The target is a bacterial Nudix hydrolase domain-containing protein.

Target sequence: MTNRVIRYQGAIIRNSRLLLLKHREHASGRSYWVIPGGGREENESEEACVQREMLEETNLTVTVERLLLDELAEPGRFYQRYKTYLCYANGGEASPGYEPEPEAAQVYAIVEAAWFDLLHPETWNLEMTKDPITFQLVKKIQALLEYPLVGS

Starting minibinder sequence: MTKSEAIDELIEELEKLAKKLSKKYPDEARRIRSSLSYIKYFMQDDDEALATLRRLAAEAAGIL

Predicted structure:
Amino acid sequence: MTNRVIRYQGAIIRNSRLLLLKHREHASGRSYWVIPGGGREENESEEACVQREMLEETNLTVTVERLLLDELAEPGRFYQRYKTYLCYANGGEASPGYEPEPEAAQVYAIVEAAWFDLLHPETWNLEMTKDPITFQLVKKIQALLEYPLVGS
Amino acid sequence: MTKSEAIDELIEELEKLAKKLSKKYPDEARRIRSSLSYIKYFMQDDDEALATLRRLAAEAAGIL
Repeated sequence: MTNRVIRYQGAIIRNSRLLLLKHREHASGRSYWVIPGGGREENESEEACVQREMLEETNLTVTVERLLLDELAEPGRFYQRYKTYLCYANGGEASPGYEPEPEAAQVYAIVEAAWFDLLHPETWNLEMTKDPITFQLVKKIQALLEYPLVGS
Repeated sequence: MTKSEAIDELIEELEKLAKKLSKKYPDEARRIRSSLSYIKYFMQDDDEALATLRRLAAEAAGIL
């Protein structure tokens, strides 16, 4: 049984870039960008959970460096708590992982993995910056890693 | 599809999911319904509502 209280997320950093996944939801045909992550399995450490989710969703083997964010959920979310870990991948190419579990595959597909340049926020696509959840998260990560702030 | 139509479709999908889960996963079904109620009655911004519904649907679907 996977943990349904806390979502464990990985901020994968390579060459000053953050990896995000593009989801396409079946209900609307619209796309949005999210940070990779998921729930913890029984008897799985938090670090092992993050490593497993990153491999499953992005095809990258990562080293989990440290906790960046530990946030209580705002109303309307499924998880109660969102923990984001700083991760590094030394090699390999990011790509959309296998489809989610069969049940989740009825809701969305992972259609793209892309690197967002934390040093050049002017390059971020509008689709990502218009999603208030991901955009705010990316800005928090950028600030915590001491990169230039968006909108200066 | 318009943003408003996408919101309506996600709400409908989530209501079906909560109904499907009610017997085996009653706590999770209650959480989905509570989150939907909050989104429907307290979120004024369609961008925020859509973003929240997307996460609710994707995250909750893993229960099945």

Every structure and outcome here is a computed prediction, not a measurement.

Would p.Thr52Ala with p.Ile63Val be a step backward for this binder? In its third helix, Thr52 rests on target Gly76, and Ile63 on target Arg4 and Phe78.

Result: Yes, predicted binding worsens sharply. Ala52 has no steady contact, Val63 keeps only Phe78, and the binder shifts. The smaller side chains probably leave gaps.

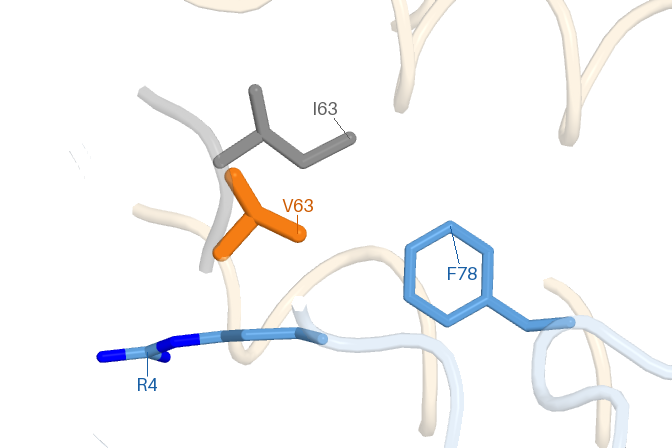
The p.Ile63Val site near target Arg4 and Phe78, with the old side chain gray, the new one orange and target residues blue. Throughout, dashed lines are the polar contacts of just the one model drawn; a bond that most other predictions lack is treated as absent in the text.

Does combining p.Glu48Asp, p.Arg55Tyr and p.Ala57Gly improve binding? In the third helix, Glu48 and Ala57 graze target Pro132 and Val107, respectively. Arg55 lies against target Tyr32, Arg77 and Ile133, hydrogen-bonds to Thr134 and the Trp33 backbone, and salt-bridges Asp131.

Result: No, a large regression is predicted. Tyr55 gains target Val34 but loses Tyr32, Trp33 and Asp131. Its bulk may fit poorly, and glycine may loosen the helix.

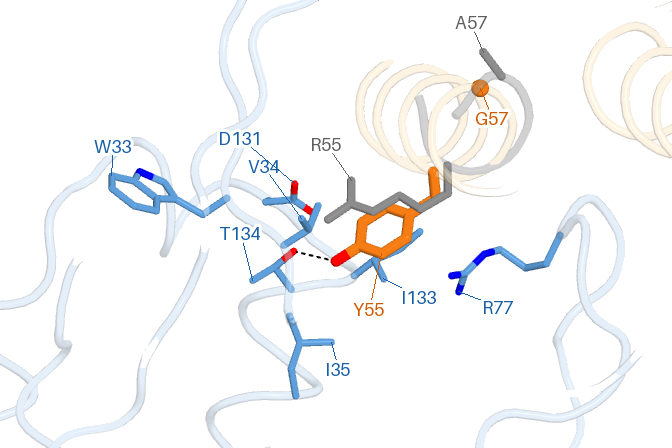
Mutations p.Arg55Tyr and p.Ala57Gly, with target Trp33, Val34 and Asp131.

How do p.Ala57Ile, p.Glu59Met and p.Ala60Leu change binding? Ala57 skims target Val107, and Ala60 touches target Phe78. Glu59, also in the third helix, salt-bridges target Arg77, hydrogen-bonds to Tyr82 and lies against Phe78 and Tyr79.

Result: They severely erode predicted binding, leaving no reliable placement. Methionine cannot form the salt bridge, and Leu60 may crowd Phe78.

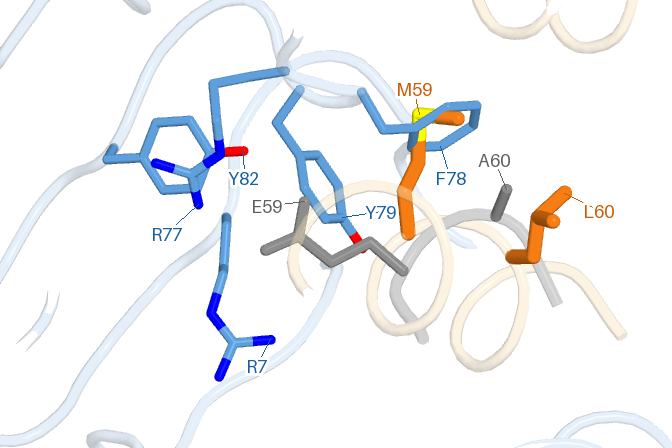
Mutations p.Glu59Met and p.Ala60Leu overlaid on the parent's pose, with target Arg77, Phe78 and Tyr82.

Would p.Lys3Val with p.Arg55Glu set the binder back? First-helix Lys3 brushes target Arg30, while Arg55 pairs with target Asp131.

Result: Yes, predicted binding is far worse, and the binder's position becomes uncertain. Glu55 probably repels the similarly charged Asp131.

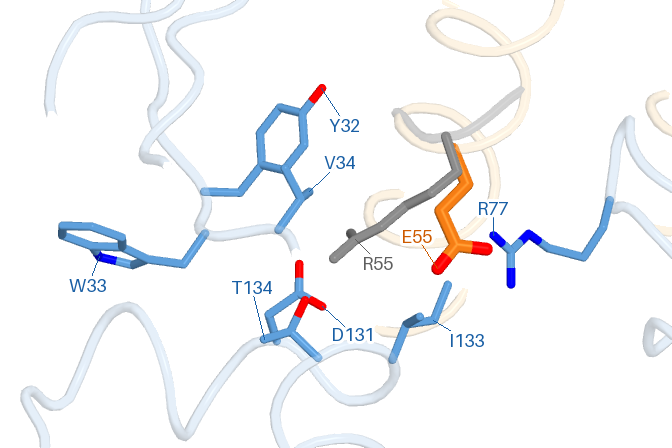
Mutation p.Arg55Glu overlaid on the parent's pose, with target Arg77 and Asp131.

Is the candidate with p.Ala6Glu, p.Thr52Val and p.Ile63Val an improvement? First-helix Ala6 grazes target Ser28 and Arg30. Thr52 meets target Gly76, and Ile63 target Arg4 and Phe78.

Result: No, the prediction is a steep regression, without a dependable pose. Shortening Ile63 may again cost packing, though any of these mutations could contribute.

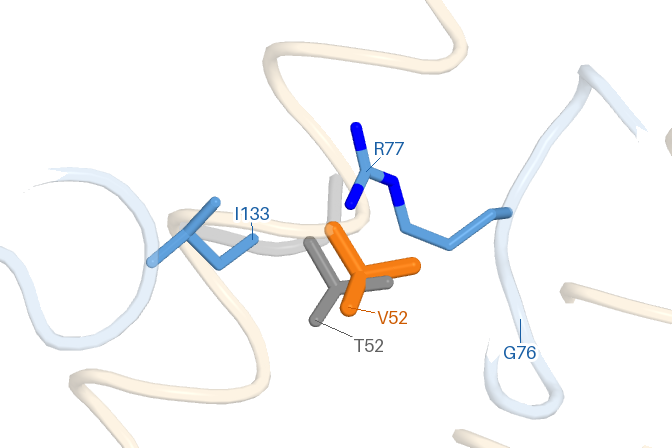
Mutation p.Thr52Val overlaid on the parent's pose, with target Gly76, Arg77 and Ile133.

What do p.Ala6Val, p.Leu56Asp and p.Glu59Asp do to binding? Ala6 lies just off target Ser28 and Arg30, third-helix Leu56 leans on target Phe78, and Glu59 binds target Arg77 and Tyr82.

Result: They erode predicted binding. Val6 now packs against Ser28 and Arg30, and Asp56 hydrogen-bonds to the Phe78 backbone. Asp59 pairs with target Arg7 instead, apparently too short to keep its former partners.

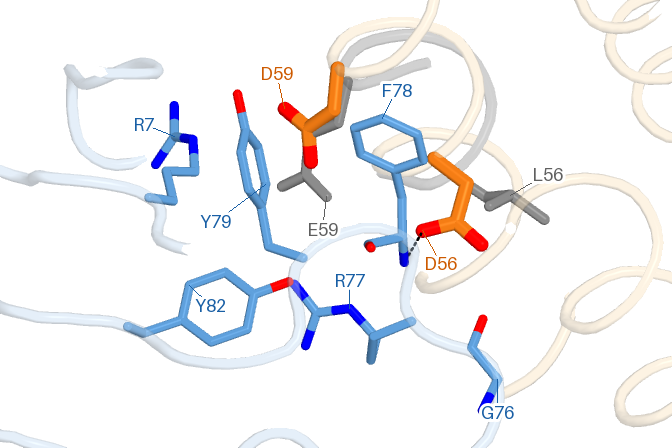
Mutations p.Glu59Asp and p.Leu56Asp, with target Arg7, Arg77, Phe78 and Tyr82.

Would p.Ala6Val, p.Ala58Asp and p.Glu59Asp be a step backward? Ala6 and Glu59 start as above, and third-helix Ala58 sits against target Tyr108.

Result: Yes, predicted binding worsens greatly, and no convincing pose emerges. The previous candidate shared the other mutations and kept a pose, suggesting that charge is harder to accommodate at 58 than at 56.

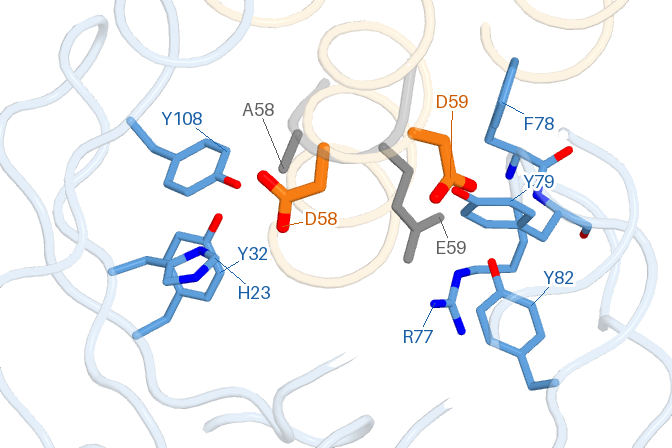
Mutations p.Glu59Asp and p.Ala58Asp overlaid on the parent's pose, with target Arg77, Tyr82 and Tyr108.

Do p.Met1Leu, p.Lys3Gln and p.Glu59Phe improve binding? Terminal Met1 touches target Ser28 and makes a backbone hydrogen bond to Arg30, which Lys3 skims. Glu59 engages target Arg77 and Tyr82.

Result: No, a major regression is predicted, with the docking unresolved. Phenylalanine likely adds too much bulk while removing polar bonds.

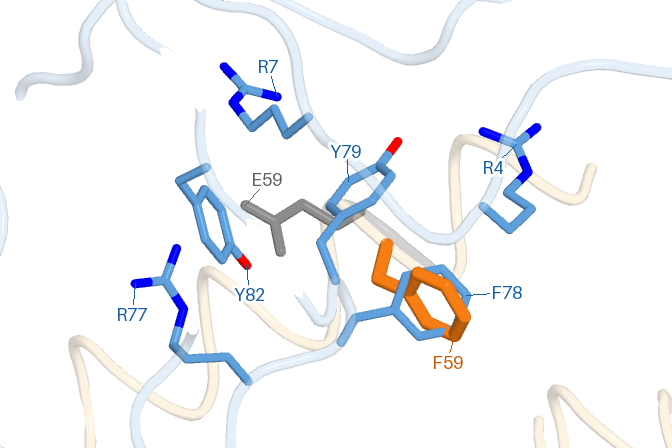
Mutation p.Glu59Phe overlaid on the parent's pose, with target Arg77, Tyr79 and Tyr82.

How do p.Lys3Arg and p.Ala60Val affect binding? Lys3 has marginal contact with target Arg30, and Ala60 nestles against target Phe78.

Result: They erode predicted binding heavily. The binder docks differently, and neither new residue holds a steady contact. Like leucine earlier, valine may be too large at 60.

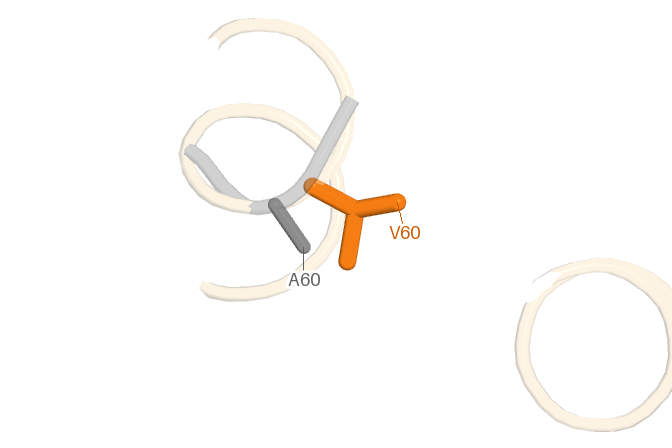
The p.Ala60Val site, with the old binder overlaid on the new pose and no target residue close enough to draw.

Would p.Arg55Gln with p.Leu64Phe be a setback? Arg55 bonds to target Trp33, Asp131 and Thr134, while terminal Leu64 touches target Glu103.

Result: No, the prediction is more like standing still, and the parent sequence stays. Gln55 keeps target Arg77, Ile133 and Thr134, and Phe64 moves to target Glu101. The Asp131 salt bridge seems dispensable, although new contacts, such as binder Lys20 with target Gln106, may compensate.

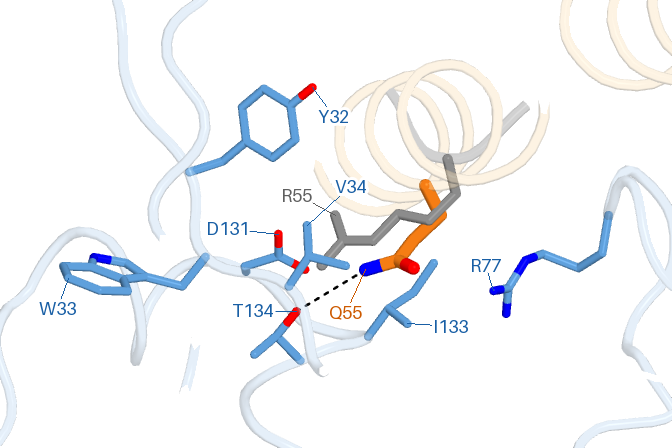
Mutation p.Arg55Gln, with target Asp131, Ile133 and Thr134.

Is the candidate with p.Arg54Ala, p.Ala58Glu and p.Glu59Thr an improvement? Third-helix Arg54 salt-bridges target Glu25 and lies against Tyr32, near the like-charged Arg30. Ala58 meets target Tyr108, and Glu59 pairs with target Arg77.

Result: No, predicted binding regresses badly, with no trustworthy pose. Removing the salt-bridging side chains while placing charge against Tyr108 could explain it.

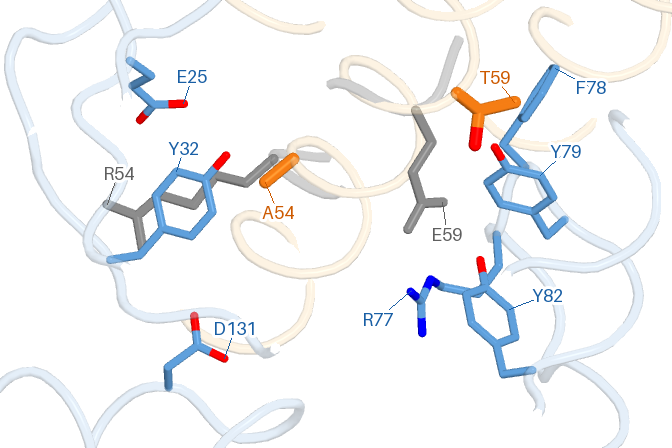
Mutations p.Glu59Thr and p.Arg54Ala overlaid on the parent's pose, with target Glu25, Tyr32 and Arg77.

How do p.Thr52Val and p.Gly62Lys change binding? Thr52 touches target Gly76, and the Gly62 backbone, late in the third helix, hydrogen-bonds to target Arg4.

Result: They sharply erode predicted binding, and the binder finds no clear position. Lys62 may repel Arg4, though losing the Thr52 hydroxyl could also matter.

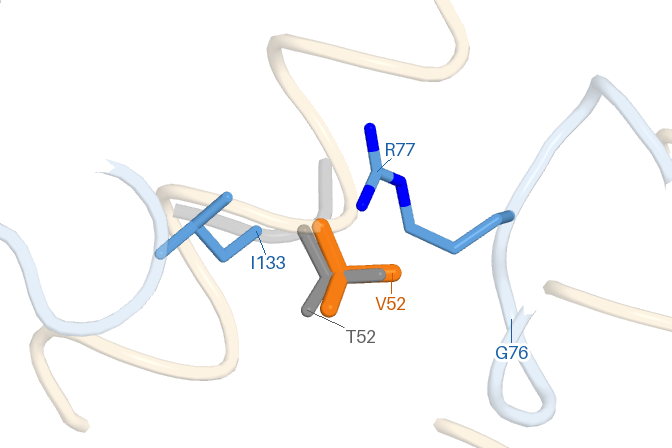
Mutation p.Thr52Val overlaid on the parent's pose, with target Gly76, Arg77 and Ile133.

Would p.Glu9Ile, p.Ser35Gln and p.Ala57Leu be a step backward? First-helix Glu9 touches target Ala27. Second-helix Ser35 rests on target Gly76 and hydrogen-bonds to the Arg77 backbone. Ala57 grazes target Val107.

Result: Yes, predicted binding worsens greatly, with no reliable pose. The contacts do not explain why.

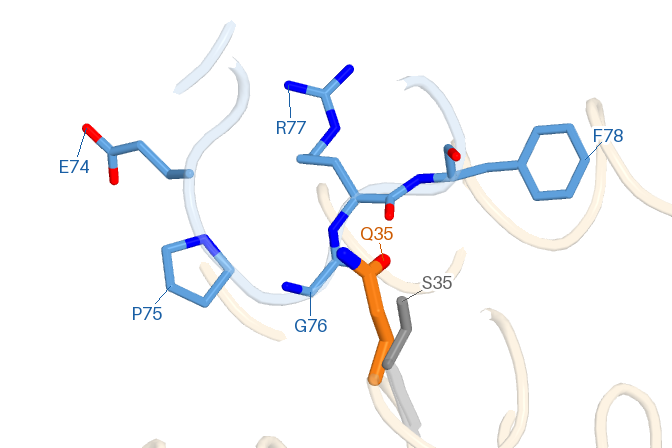
Mutation p.Ser35Gln overlaid on the parent's pose, with target Gly76 and Arg77.

Does p.Ser35Glu with p.Arg54Asn improve binding? Ser35 bonds to the target's Arg77 backbone, and Arg54 pairs with target Glu25.

Result: No, a large regression is predicted, and placement is uncertain. Asn54 cannot form a salt bridge, and Glu35 may be repelled by backbone oxygens.

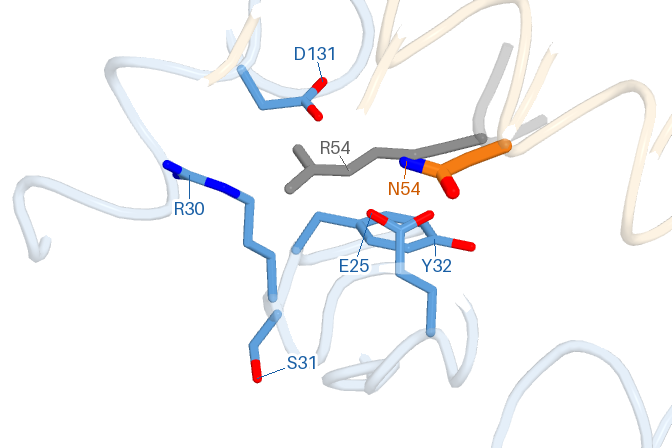
Mutation p.Arg54Asn overlaid on the parent's pose, with target Glu25, Arg30 and Tyr32.

How do p.Ala57Leu and p.Leu64Phe change binding? Ala57 scarcely reaches target Val107, and Leu64 lies against target Glu103.

Result: They boost predicted binding, and this candidate becomes the parent sequence. Leu57 packs against Val107, Phe64 keeps Glu103, and binder Ala61 gains a backbone hydrogen bond with target Ala104. Leucine plausibly fills a hydrophobic gap, but each mutation appeared earlier without a gain, so context seems to matter.

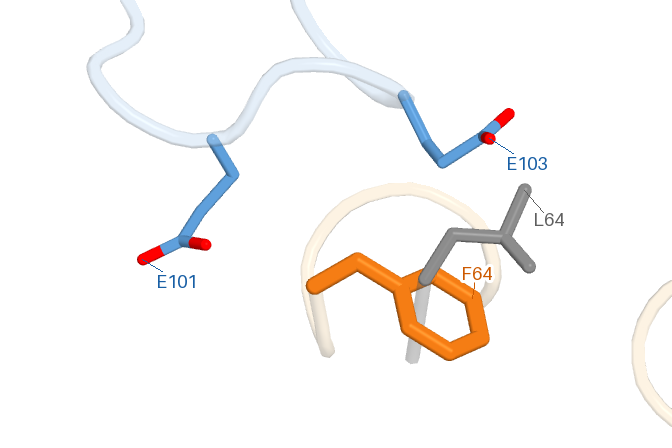
Mutation p.Leu64Phe, with target Glu101 and Glu103.

Would p.Glu9Ile, p.Ser35Gln and p.Arg55His set the binder back? Glu9 meets target Ala27, Ser35 meets target Gly76 and Arg77, and Arg55 salt-bridges target Asp131.

Result: No, they are a predicted step forward and join the parent sequence. Ile9 covers target Ala27 and Ser28, and Gln35 hydrogen-bonds to the Gly76 backbone. His55 fits against target Tyr32, Val34 and Ile133 and hydrogen-bonds to Asp131. Ile9, Gln35 and Leu57 fared badly together before, so His55 or Phe64 may help accommodate them.

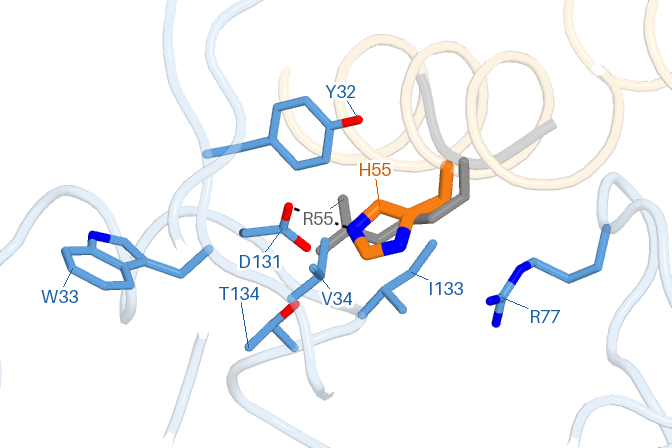
Mutation p.Arg55His, with target Tyr32, Val34, Asp131 and Ile133.

Do p.Ile9Asn, p.Glu48Phe and p.Ala58Met improve binding? Ile9 covers target Ala27 and Ser28, Glu48 skims target Pro132, and Ala58 touches target Tyr108.

Result: No, a regression is predicted, and the parent sequence stays. Phe48 packs against Pro132 and Met58 adds target His23 and Val34, but Asn9 nearly loses contact. Binder His55 also loses its packing on target Tyr32, perhaps displaced by methionine.

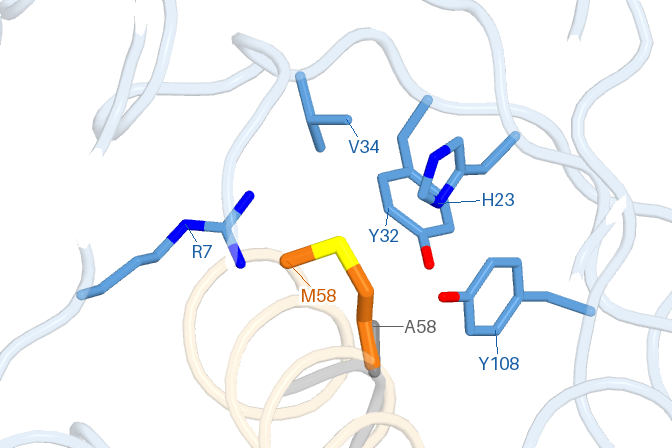
Mutation p.Ala58Met, with target His23, Tyr32, Val34 and Tyr108.

The best design carries p.Glu9Ile, p.Ser35Gln, p.Arg55His, p.Ala57Leu and p.Leu64Phe. It has a confidently modelled interface and is predicted to bind far better than the starting sequence.

Final sequence: MTKSEAIDILIEELEKLAKKLSKKYPDEARRIRSQLSYIKYFMQDDDEALATLRHLLAEAAGIF

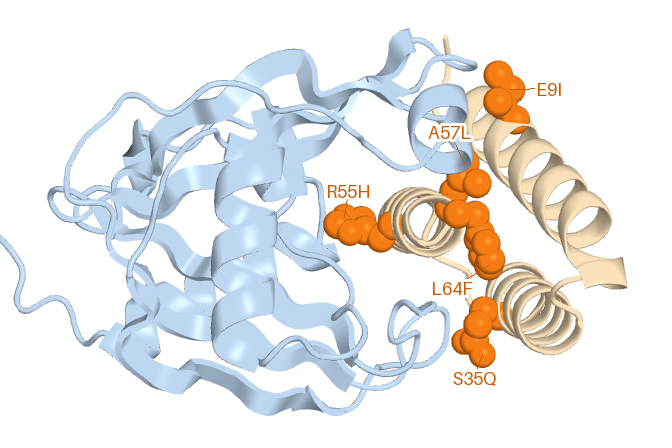
The final complex, with the target pale blue, the binder pale orange and side chains that differ from the start as orange spheres.

The predictions favor a binder that grips the target's loop from Pro75 to Tyr79. Binder Ile32, Leu56, Ala60 and Ile63 surround target Phe78, while binder Arg31 and Gln35 hydrogen-bond to the loop's backbone. Glu59 supplies the charge and reach for target Arg77 and Tyr82, and every candidate replacing it fared worse. Position 55 suits a moderately sized polar residue, such as histidine, near target Asp131, with binder Arg54 alongside. Hydrophobic side chains are favored at 9, 57 and 64, facing target Ala27, Val107 and Arg4, respectively.

The predictions favor keeping Thr52, Gly62 and the small alanines at 58 and 60, and avoiding acids at 35, 55 and 58. Because mutations always came in groups, each preference is an inference that may depend on the rest of the sequence.